# Changing an antibody Fv at its interface with a DUF3775 protein

The target is a DUF3775 domain-containing protein from Tateyamaria.

Target sequence: MELEIDRGILAQVVLMGRELDRAEPELRPVIERLGRDEQAELVAIMWIGRGAFDASDWAEARATAEAEATTPCADYVLGTPHFTDHIESGLDALGISIRDDEEALLR

Starting Fv, with each chain numbered sequentially: VH: EVQLQESGPSLVKPSQTLSLTCSVTGDSISSNIWSWIRKFPGNKLEYMGYISFRGGASYHPSLKSRISITRDTSKNQHYLQLSSVTTEDTATYYCANVNLQYWGEGTLVTVSA VL: DIVLTQSPATLSVTPGDSVSLSCRASQSVSSIVHWYQQKSHESPRLLIKYSSKLESGIPSRFSGSGSGTDFTLSINSVETEDFGMYFCQQAYFEPVTFGGGTKLEIK

Computed backbone of the complex, before any changes:
């Protein structure tokens, strides 16, 4: 499965999101710089991991996230409880690994 | 077929802790997100919270100081604890999966002196 | 918390009538609105997900529409088994919230 959003960015969001109290000033711009379709993918991955959409409904989740931009993506994602767990669970359900990308960030 | 069943006491005294069990059959509890919902007299529904795939819980803000949702994967059960109950906690309690496709039968809990 | 206002509170109809039930959100919730039916002494039953997607096994006389803040559940030619409570629910923002319900009753 091919994503527009870079797996390295997904790894940054997860790792920095676990330390959000300290990392938010650096993480927020990472999300804000994403293009519209990348932000839609981030939100859709989170929705799948949170159980709002089933993984088989990926295309519908992505289209819905792209069509609705009423809340800025960074505000929405960073304000969602457990968003790092949801993103990881969503990636697992989609069969996407970010393990190598996480390891690269940790050295 | 996935089936959910709530169990626990039907009468609880004020200031005590309400404890309920949801038993799941037909699926592993680690393969879904499980939630608790209650329905008050007068038909008002409240989503109380859930436990995620990775075991982290998220709670309704009004309940955060008194609620705990946990699970035991070896028993295929998840649990609700609500401390310091008052008569305003009288409701029918349901367990469900997160997208509310599968619901338990519900159990009425009355909080009364 | 997102407030969902359902109207009317009670709707009295004769079998065969067609009806529409309204759900209005206090702010945009995208299309992440679901509709449930609850009959006396039964658990809620999912009818419509994502505003307009009919759940498997639900009769085609039920339909849903709307996006943003205004949502509608329609029942074409009400049958006797349709009487009961109807709830809308948003799952776009946490906490998940429900409307106050519409009671559909026989005239």
């Amino acid at each position: 499965m091919e994503l527009e959003i870079d797996r390295g960015i997904l790894a940054q969001v997860v790792l920095m999101g676990r330390e959000l109290d300290r990392a938010e000033p650096e993480l927020r711009p990472v999300i804000e710089r994403l293009g519209r379709d990348e932000q839609a993918e981030l939100v859709a991955i989170m929705w799948i991991g949170r159980g709002a959409f089933d993984a088989s409904d990926w295309a519908e989740a992505r289209a819905t996230a792209e069509a609705e931009a009423t809340t800025p993506c960074a505000d929405y994602v960073l304000g969602t409880p457990h968003f790092t767990d949801h993103i990881e669970s969503g990636l697992d359900a989609l069969g996407i690994s970010i393990r190598d990308d996480e390891e690269a960030l940790l050295r | 077929e996935v089936q959910l069943q709530e169990s626990g006491p039907s009468l609880v005294k004020p200031s005590q802790t309400l404890s309920l069990t949801c038993s799941v059959t037909g699926d592993s509890i680690s393969s879904n997100i499980w939630s608790w919902i209650r329905k008050f007299p007068g038909n008002k529904l409240e989503y109380m919270g859930y436990i995620s795939f990775r075991g982290g819980a998220s709670y309704h803000p009004s309940l955060k100081s008194r609620i705990s949702i946990t699970r035991d994967t070896s028993k295929n059960q998840h649990y609700l604890q609500l401390s310091s109950v008052t008569t305003e906690d009288t409701a029918t309690y349901y367990c469900a999966n997160v997208n509310l496709q599968y619901w338990g039968e519900g159990t009425l809990v009355t909080v009364s002196a | 918390d997102i407030v969902l206002t359902q109207s009317p509170a009670t709707l009295s109809v004769t079998p065969g009538d067609s009806v529409s039930l309204s759900c209005r959100a206090s702010q945009s919730v995208s299309s992440i609105v679901h509709w449930y039916q609850q009959k006396s002494h039964e658990s809620p039953r999912l009818l419509i997900k994502y505003s307009s997607k009919l759940e498997s096994g639900i009769p085609s006389r039920f339909s849903g529409s709307g996006s943003g803040t205004d949502f509608t559940l329609s029942i074409n030619s009400v049958e006797t088994e349709d009487f009961g409570m109807y709830f809308c629910q948003q799952a776009y923002f946490e906490p998940v919230t429900f409307g106050g319900g519409t009671k559909l009753e026989i005239k």

Every structure here, and every gain, loss or tie, is a computational estimate rather than a measurement.

## Design 1: heavy S52T

As long as heavy S52T is included, the binder is predicted to outbind the starting Fv by a wide margin. The serine, in CDR-H2, only grazes target D85. Threonine hydrogen-bonds to D85 and packs against both it and target H82, while heavy V98 gains contact with target R50. The added methyl group probably fills a small gap and helps orient the hydroxyl. This design becomes the baseline.

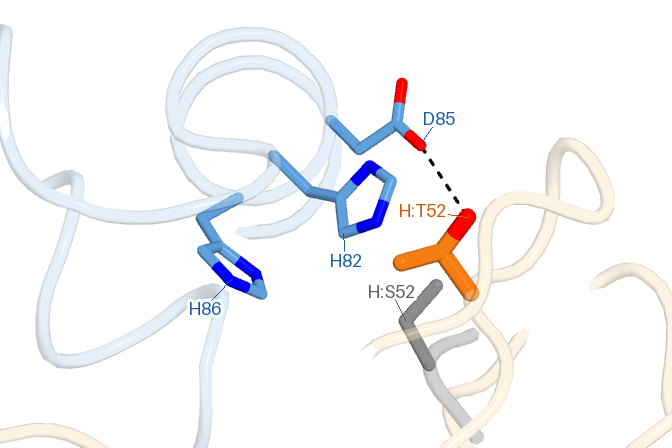
Heavy S52T near target H82, D85 and H86, with the old side chain in gray, the new one in orange and target residues in blue. Each close-up shows one of several predicted models, with close polar atoms joined by dashes; some don't hold up in repeat predictions, and the text doesn't count them.

## Design 2: heavy T52Y

After heavy T52Y, the binder likely binds far more loosely than the baseline. Tyrosine still lies against target D85, but hydrogen-bonds to target H86 instead and loses target H82. Heavy Y50 gives up its contacts with target P81 and H82, and heavy F53 leaves D85. The ring seems too large to fit without shifting its neighbors, and new contacts from heavy F53 and R54 do not compensate.

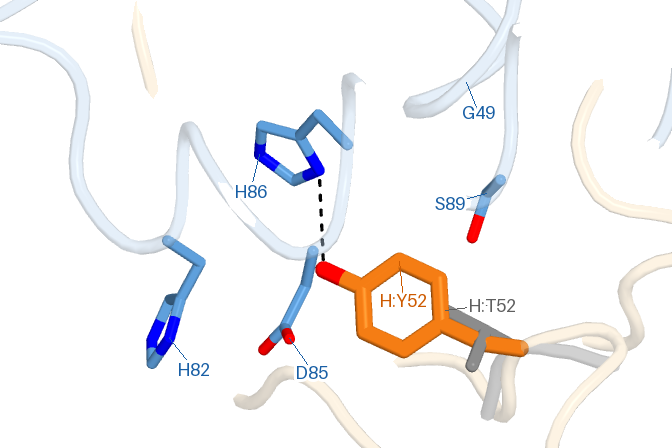
Heavy T52Y with target G49, H82, D85, H86 and S89, the old binder overlaid on the new pose.

## Design 3: heavy F53K

When heavy F53K is applied, binding to the target should weaken. This CDR-H2 phenylalanine rests on target D85, E88 and S89. Lysine keeps only S89, and heavy Y50 loses its hydrogen bond to the target P81 backbone. Despite the nearby acids, lysine forms no salt bridge, which suggests that a broad packing surface matters more here than positive charge.

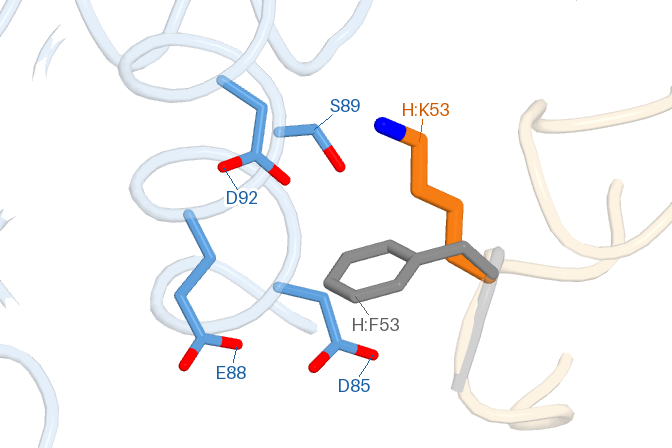
Heavy F53K beside target D85, E88, S89 and D92.

## Design 4: heavy T52Q

The sequence containing heavy T52Q is predicted to bind much more loosely. Glutamine hydrogen-bonds to target S89 rather than D85 and loses target H82. Heavy Y50 and F53 shed the same contacts as with tyrosine, although heavy R54 and light E94 gain some. With serine apparently too small and both longer residues disruptive, heavy position 52 seems to need a close fit. Threonine stays.

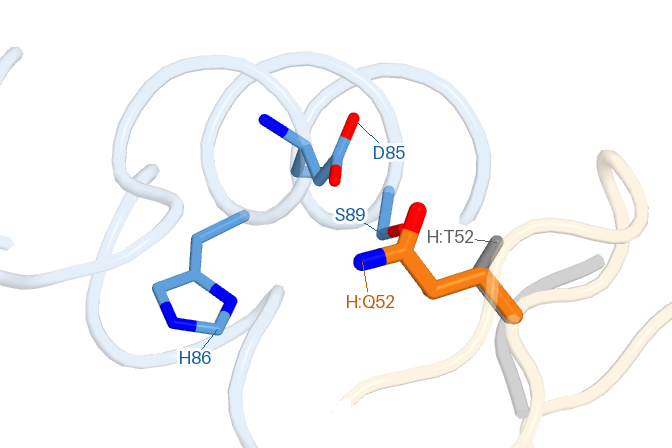
Heavy T52Q with target D85, H86 and S89, the old binder overlaid on the new pose.

## Design 5: heavy R54Q

If heavy R54Q is made, binding is likely to be poorer. This CDR-H2 arginine forms salt bridges with target D85 and E88, although it also sits near the positive target R18. Glutamine keeps the packing on D85 and hydrogen-bonds to E88, but carries no charge. Attraction to the acids apparently outweighs any repulsion from R18.

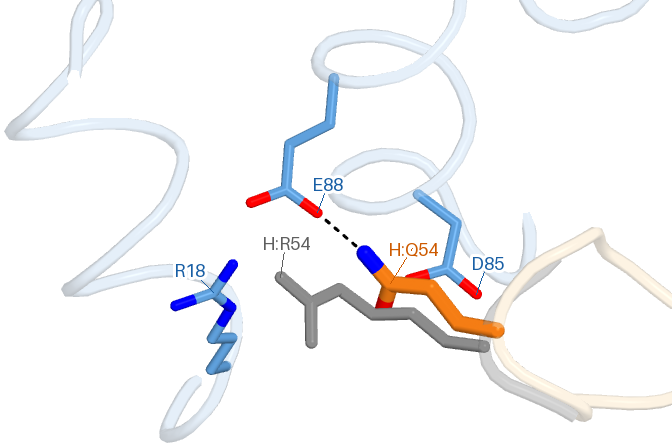
Heavy R54Q among target R18, D85 and E88.

## Design 6: heavy T52S, heavy A57T and light Y92F

As long as heavy T52S, heavy A57T and light Y92F are included together, the binder is expected to fall far short of the baseline. Heavy S52 loses the threonine's hold on target H82 and D85, and heavy T57 lacks the backbone hydrogen bond that alanine makes to H82. In CDR-L3, light F92 keeps the tyrosine's packing on target W47 and Y76 and its backbone bonds to target R50 and Y76, and adds target E68. Design 1 makes the return to serine the leading suspect, though the other changes may contribute.

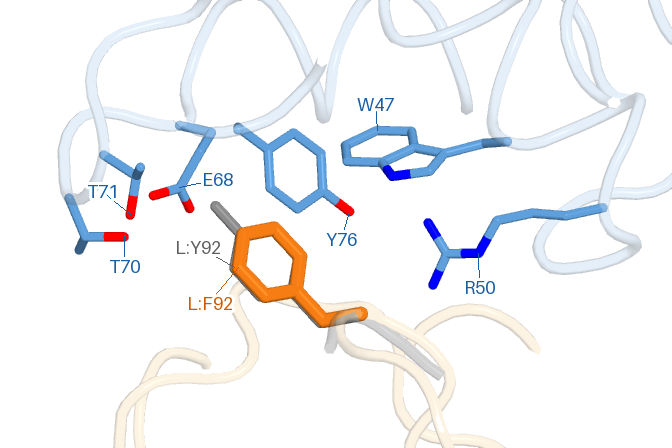
Light Y92F with target W47, R50, E68, T70, T71 and Y76.

## Design 7: heavy Y50D, heavy S58N and light Y50G

After heavy Y50D, heavy S58N and light Y50G, the binder likely binds much less tightly. Heavy Y50 normally packs on target H82 and H86 and hydrogen-bonds to H86 and the P81 backbone. Light Y50, in CDR-L2, covers target A52, F53 and D57 and hydrogen-bonds to D57 and the D54 backbone. Neither replacement keeps a stable contact, and heavy T52 also lets go, while heavy N58 settles against H82. Removing the rings plausibly explains the drop, but their shares cannot be separated.

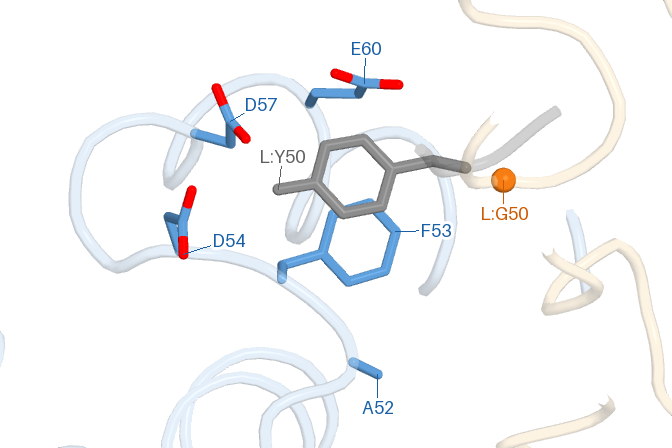
Light Y50G facing target A52, F53, D54, D57 and E60.

## Design 8: heavy A57T

When heavy A57T is applied alone, predicted binding stays about the same. Both residues hydrogen-bond to target H82 through their backbone, which may explain why the side chain matters little. This change by itself is therefore unlikely to account for design 6. The baseline keeps alanine.

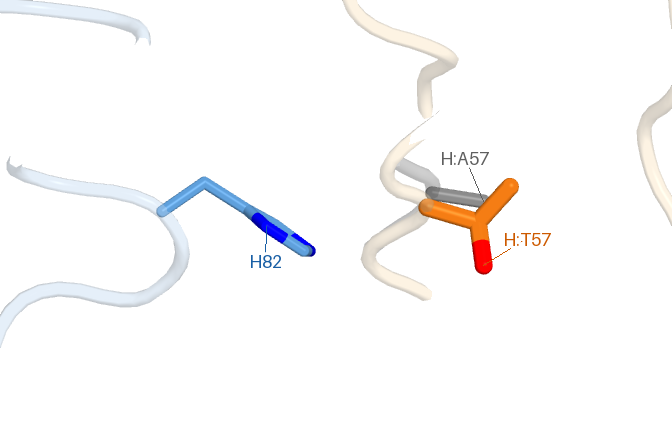
Heavy A57T next to target H82.

## Design 9: light I32E

The sequence containing light I32E is predicted to bind far more loosely. The isoleucine, in CDR-L1, packs against target W47 and F53. With glutamate, the complex cannot be placed reliably, so its new contacts are unknown. A reasonable inference is that this aromatic patch cannot repay the cost of stripping water from a charged group.

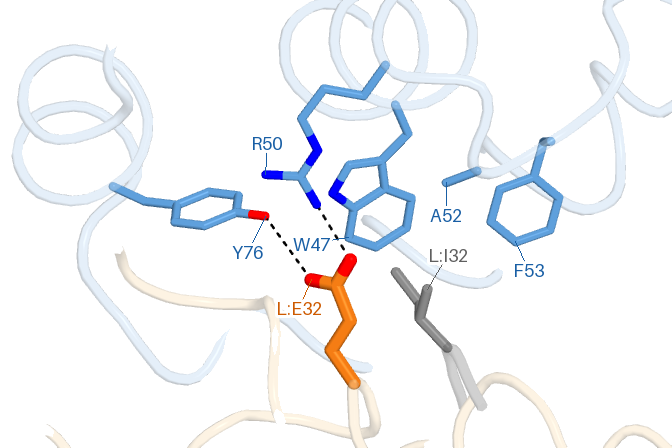
Light I32E with target W47, R50, A52, F53 and Y76.

## Design 10: heavy R54H, light F93P and light E94R

If heavy R54H, light F93P and light E94R are made, binding is likely to be much poorer. The Fv adopts a different pose. Heavy H54 lies on target Y76 and T80, without the arginine's salt bridges. In CDR-L3, light P93 loses the phenylalanine's packing on Y76, and light R94 trades target P81 for glancing contact with target A63, T64 and A67. With the whole interface rearranged, no single change can be blamed.

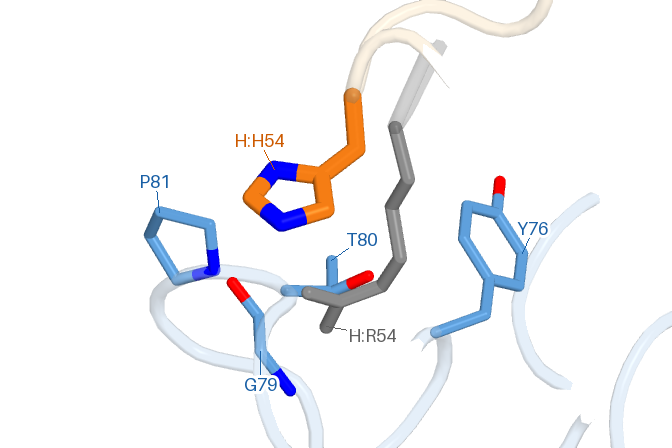
Heavy R54H with target Y76, G79, T80 and P81, the old binder overlaid on the new pose.

## Design 11: heavy Y50W, heavy A57T and light Y50F

As long as heavy Y50W, heavy A57T and light Y50F are included, the binder is predicted to underperform the baseline by a large margin. No trustworthy pose emerges, so contacts cannot explain the result. Since heavy A57T is neutral alone, suspicion falls on the tyrosine replacements. Both are aromatic but lack the hydroxyl, and tryptophan is also bulkier, so a ring alone may not suffice in at least one position.

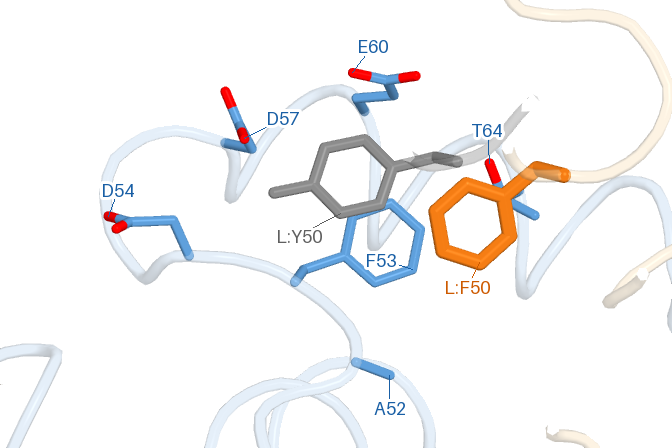
Light Y50F with target A52, F53, D54, D57, E60 and T64.

## Design 12: heavy N99H

After heavy N99H, the binder likely binds as before. This CDR-H3 asparagine packs on target G51 and hydrogen-bonds to target D54. Histidine can also donate a hydrogen bond, and it preserves both interactions. Its extra packing on D54 brings no clear benefit, so the baseline keeps asparagine.

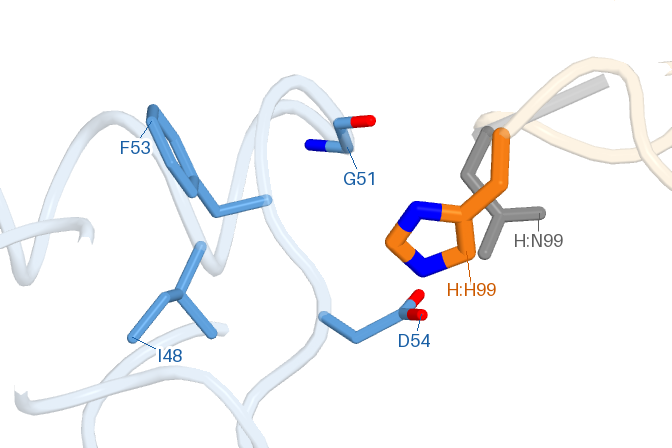
Heavy N99H near target I48, G51, F53 and D54.

## Design 13: heavy G56N, heavy V98E and light I32L

When heavy G56N, heavy V98E and light I32L are applied, binding should strengthen. In CDR-H2, glycine only brushes target H82 and D85, whereas heavy N56 packs on H82 and hydrogen-bonds to D85. In CDR-H3, heavy E98 keeps the valine's contact with target G51 but loses target R50, which heavy I33 picks up. Light L32 preserves the nonpolar packing on target W47 and F53. The asparagine is an appealing explanation, but it is never tested alone. All three changes enter the baseline.

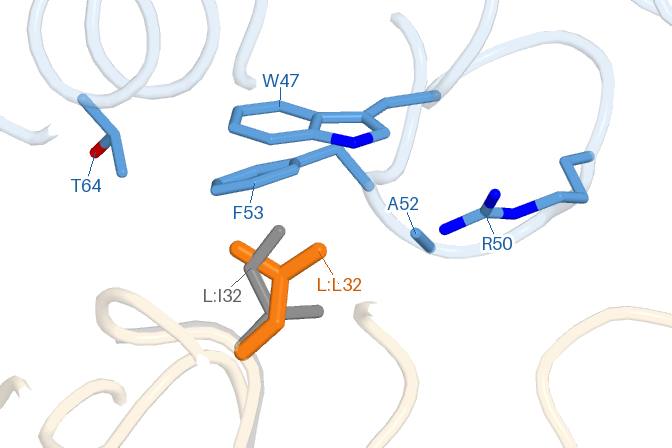
Light I32L with target W47, R50, A52, F53 and T64.

## Design 14: heavy Y50N, heavy S58G and light E94T

The sequence containing heavy Y50N, heavy S58G and light E94T is predicted to bind more loosely than the new baseline. Heavy N50 only skims target H82, losing the tyrosine's bonds to target P81 and H86. Heavy G58 adds a backbone hydrogen bond to H82, and light T94 rests on P81 as glutamate does. The missing tyrosine is the likeliest cause, though contacts also shift elsewhere. The baseline stands.

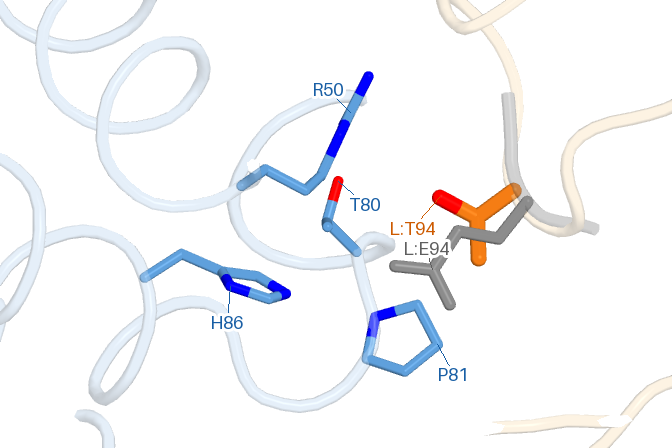
Light E94T with target R50, T80, P81 and H86.

## Design 15: heavy I33L, heavy A57T and light V96Y

If heavy I33L, heavy A57T and light V96Y are made, binding is likely to be better. In CDR-H1, heavy L33 touches target R50 more lightly than isoleucine does, and heavy T57 keeps the backbone bond to target H82. In CDR-L3, light Y96 just reaches R50, where valine has no lasting contact.

These contacts do little to explain the gain, which may come from neighbors. Heavy N32 now hydrogen-bonds to the target G49 backbone and packs on target S89, and light L32 adds target A52, although heavy T52 loses H82. The three changes are carried forward together.

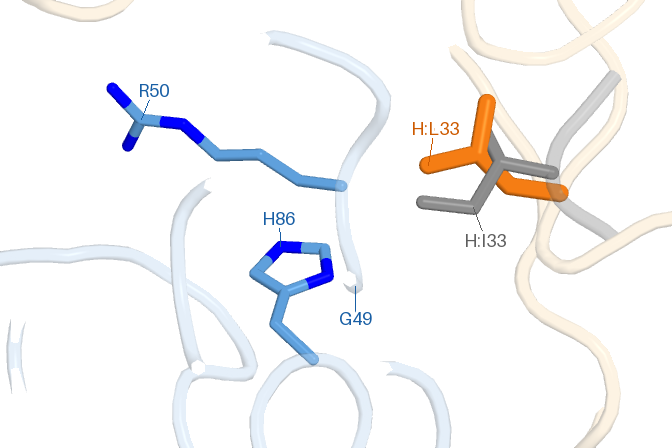
Heavy I33L near target G49, R50 and H86.

## What the predictions favor

Design 15 is the best overall, with a confidently modelled interface and predicted binding far better than at the start. It carries heavy I33L, S52T, G56N, A57T and V98E, and light I32L and V96Y.

Final Fv: VH: EVQLQESGPSLVKPSQTLSLTCSVTGDSISSNLWSWIRKFPGNKLEYMGYITFRGNTSYHPSLKSRISITRDTSKNQHYLQLSSVTTEDTATYYCANENLQYWGEGTLVTVSA VL: DIVLTQSPATLSVTPGDSVSLSCRASQSVSSLVHWYQQKSHESPRLLIKYSSKLESGIPSRFSGSGSGTDFTLSINSVETEDFGMYFCQQAYFEPYTFGGGTKLEIK

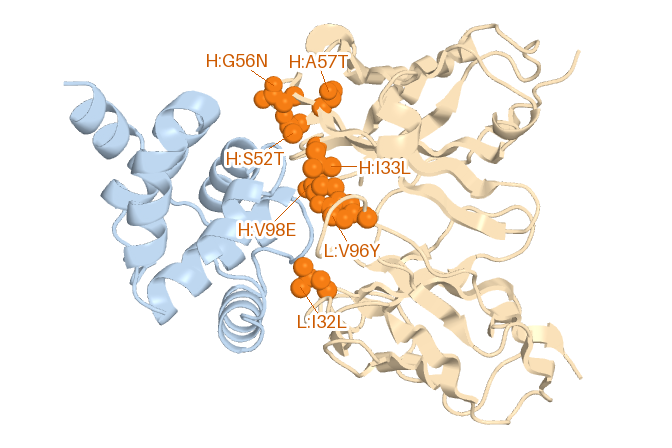
The whole final complex, with the target in pale blue, the binder in pale orange and side chains that differ from the start as orange spheres.

Around target H82 and the helix bearing D85, H86 and E88, the predictions favor a closely fitted CDR-H2. The clearest preferences are compact, hydrogen-bonding threonine at heavy 52, an aromatic ring at heavy 53 and positively charged arginine at heavy 54. Tyrosine at heavy 50 and asparagine at heavy 56 also suit this surface, on evidence from combined changes only.

Around target W47, F53 and D57, they favor nonpolar leucine or isoleucine at light 32 and, less certainly, tyrosine at light 50. Light Y92 and F93 cover target Y76, though neither is tested alone. Heavy 57 accepts alanine or threonine, and heavy 99 accepts asparagine or histidine to bond with target D54.

The predictions argue against long or bulky residues at heavy 52, lysine at heavy 53, removing the charge at heavy 54, placing an acid at light 32, and combinations that give up the tyrosines at position 50.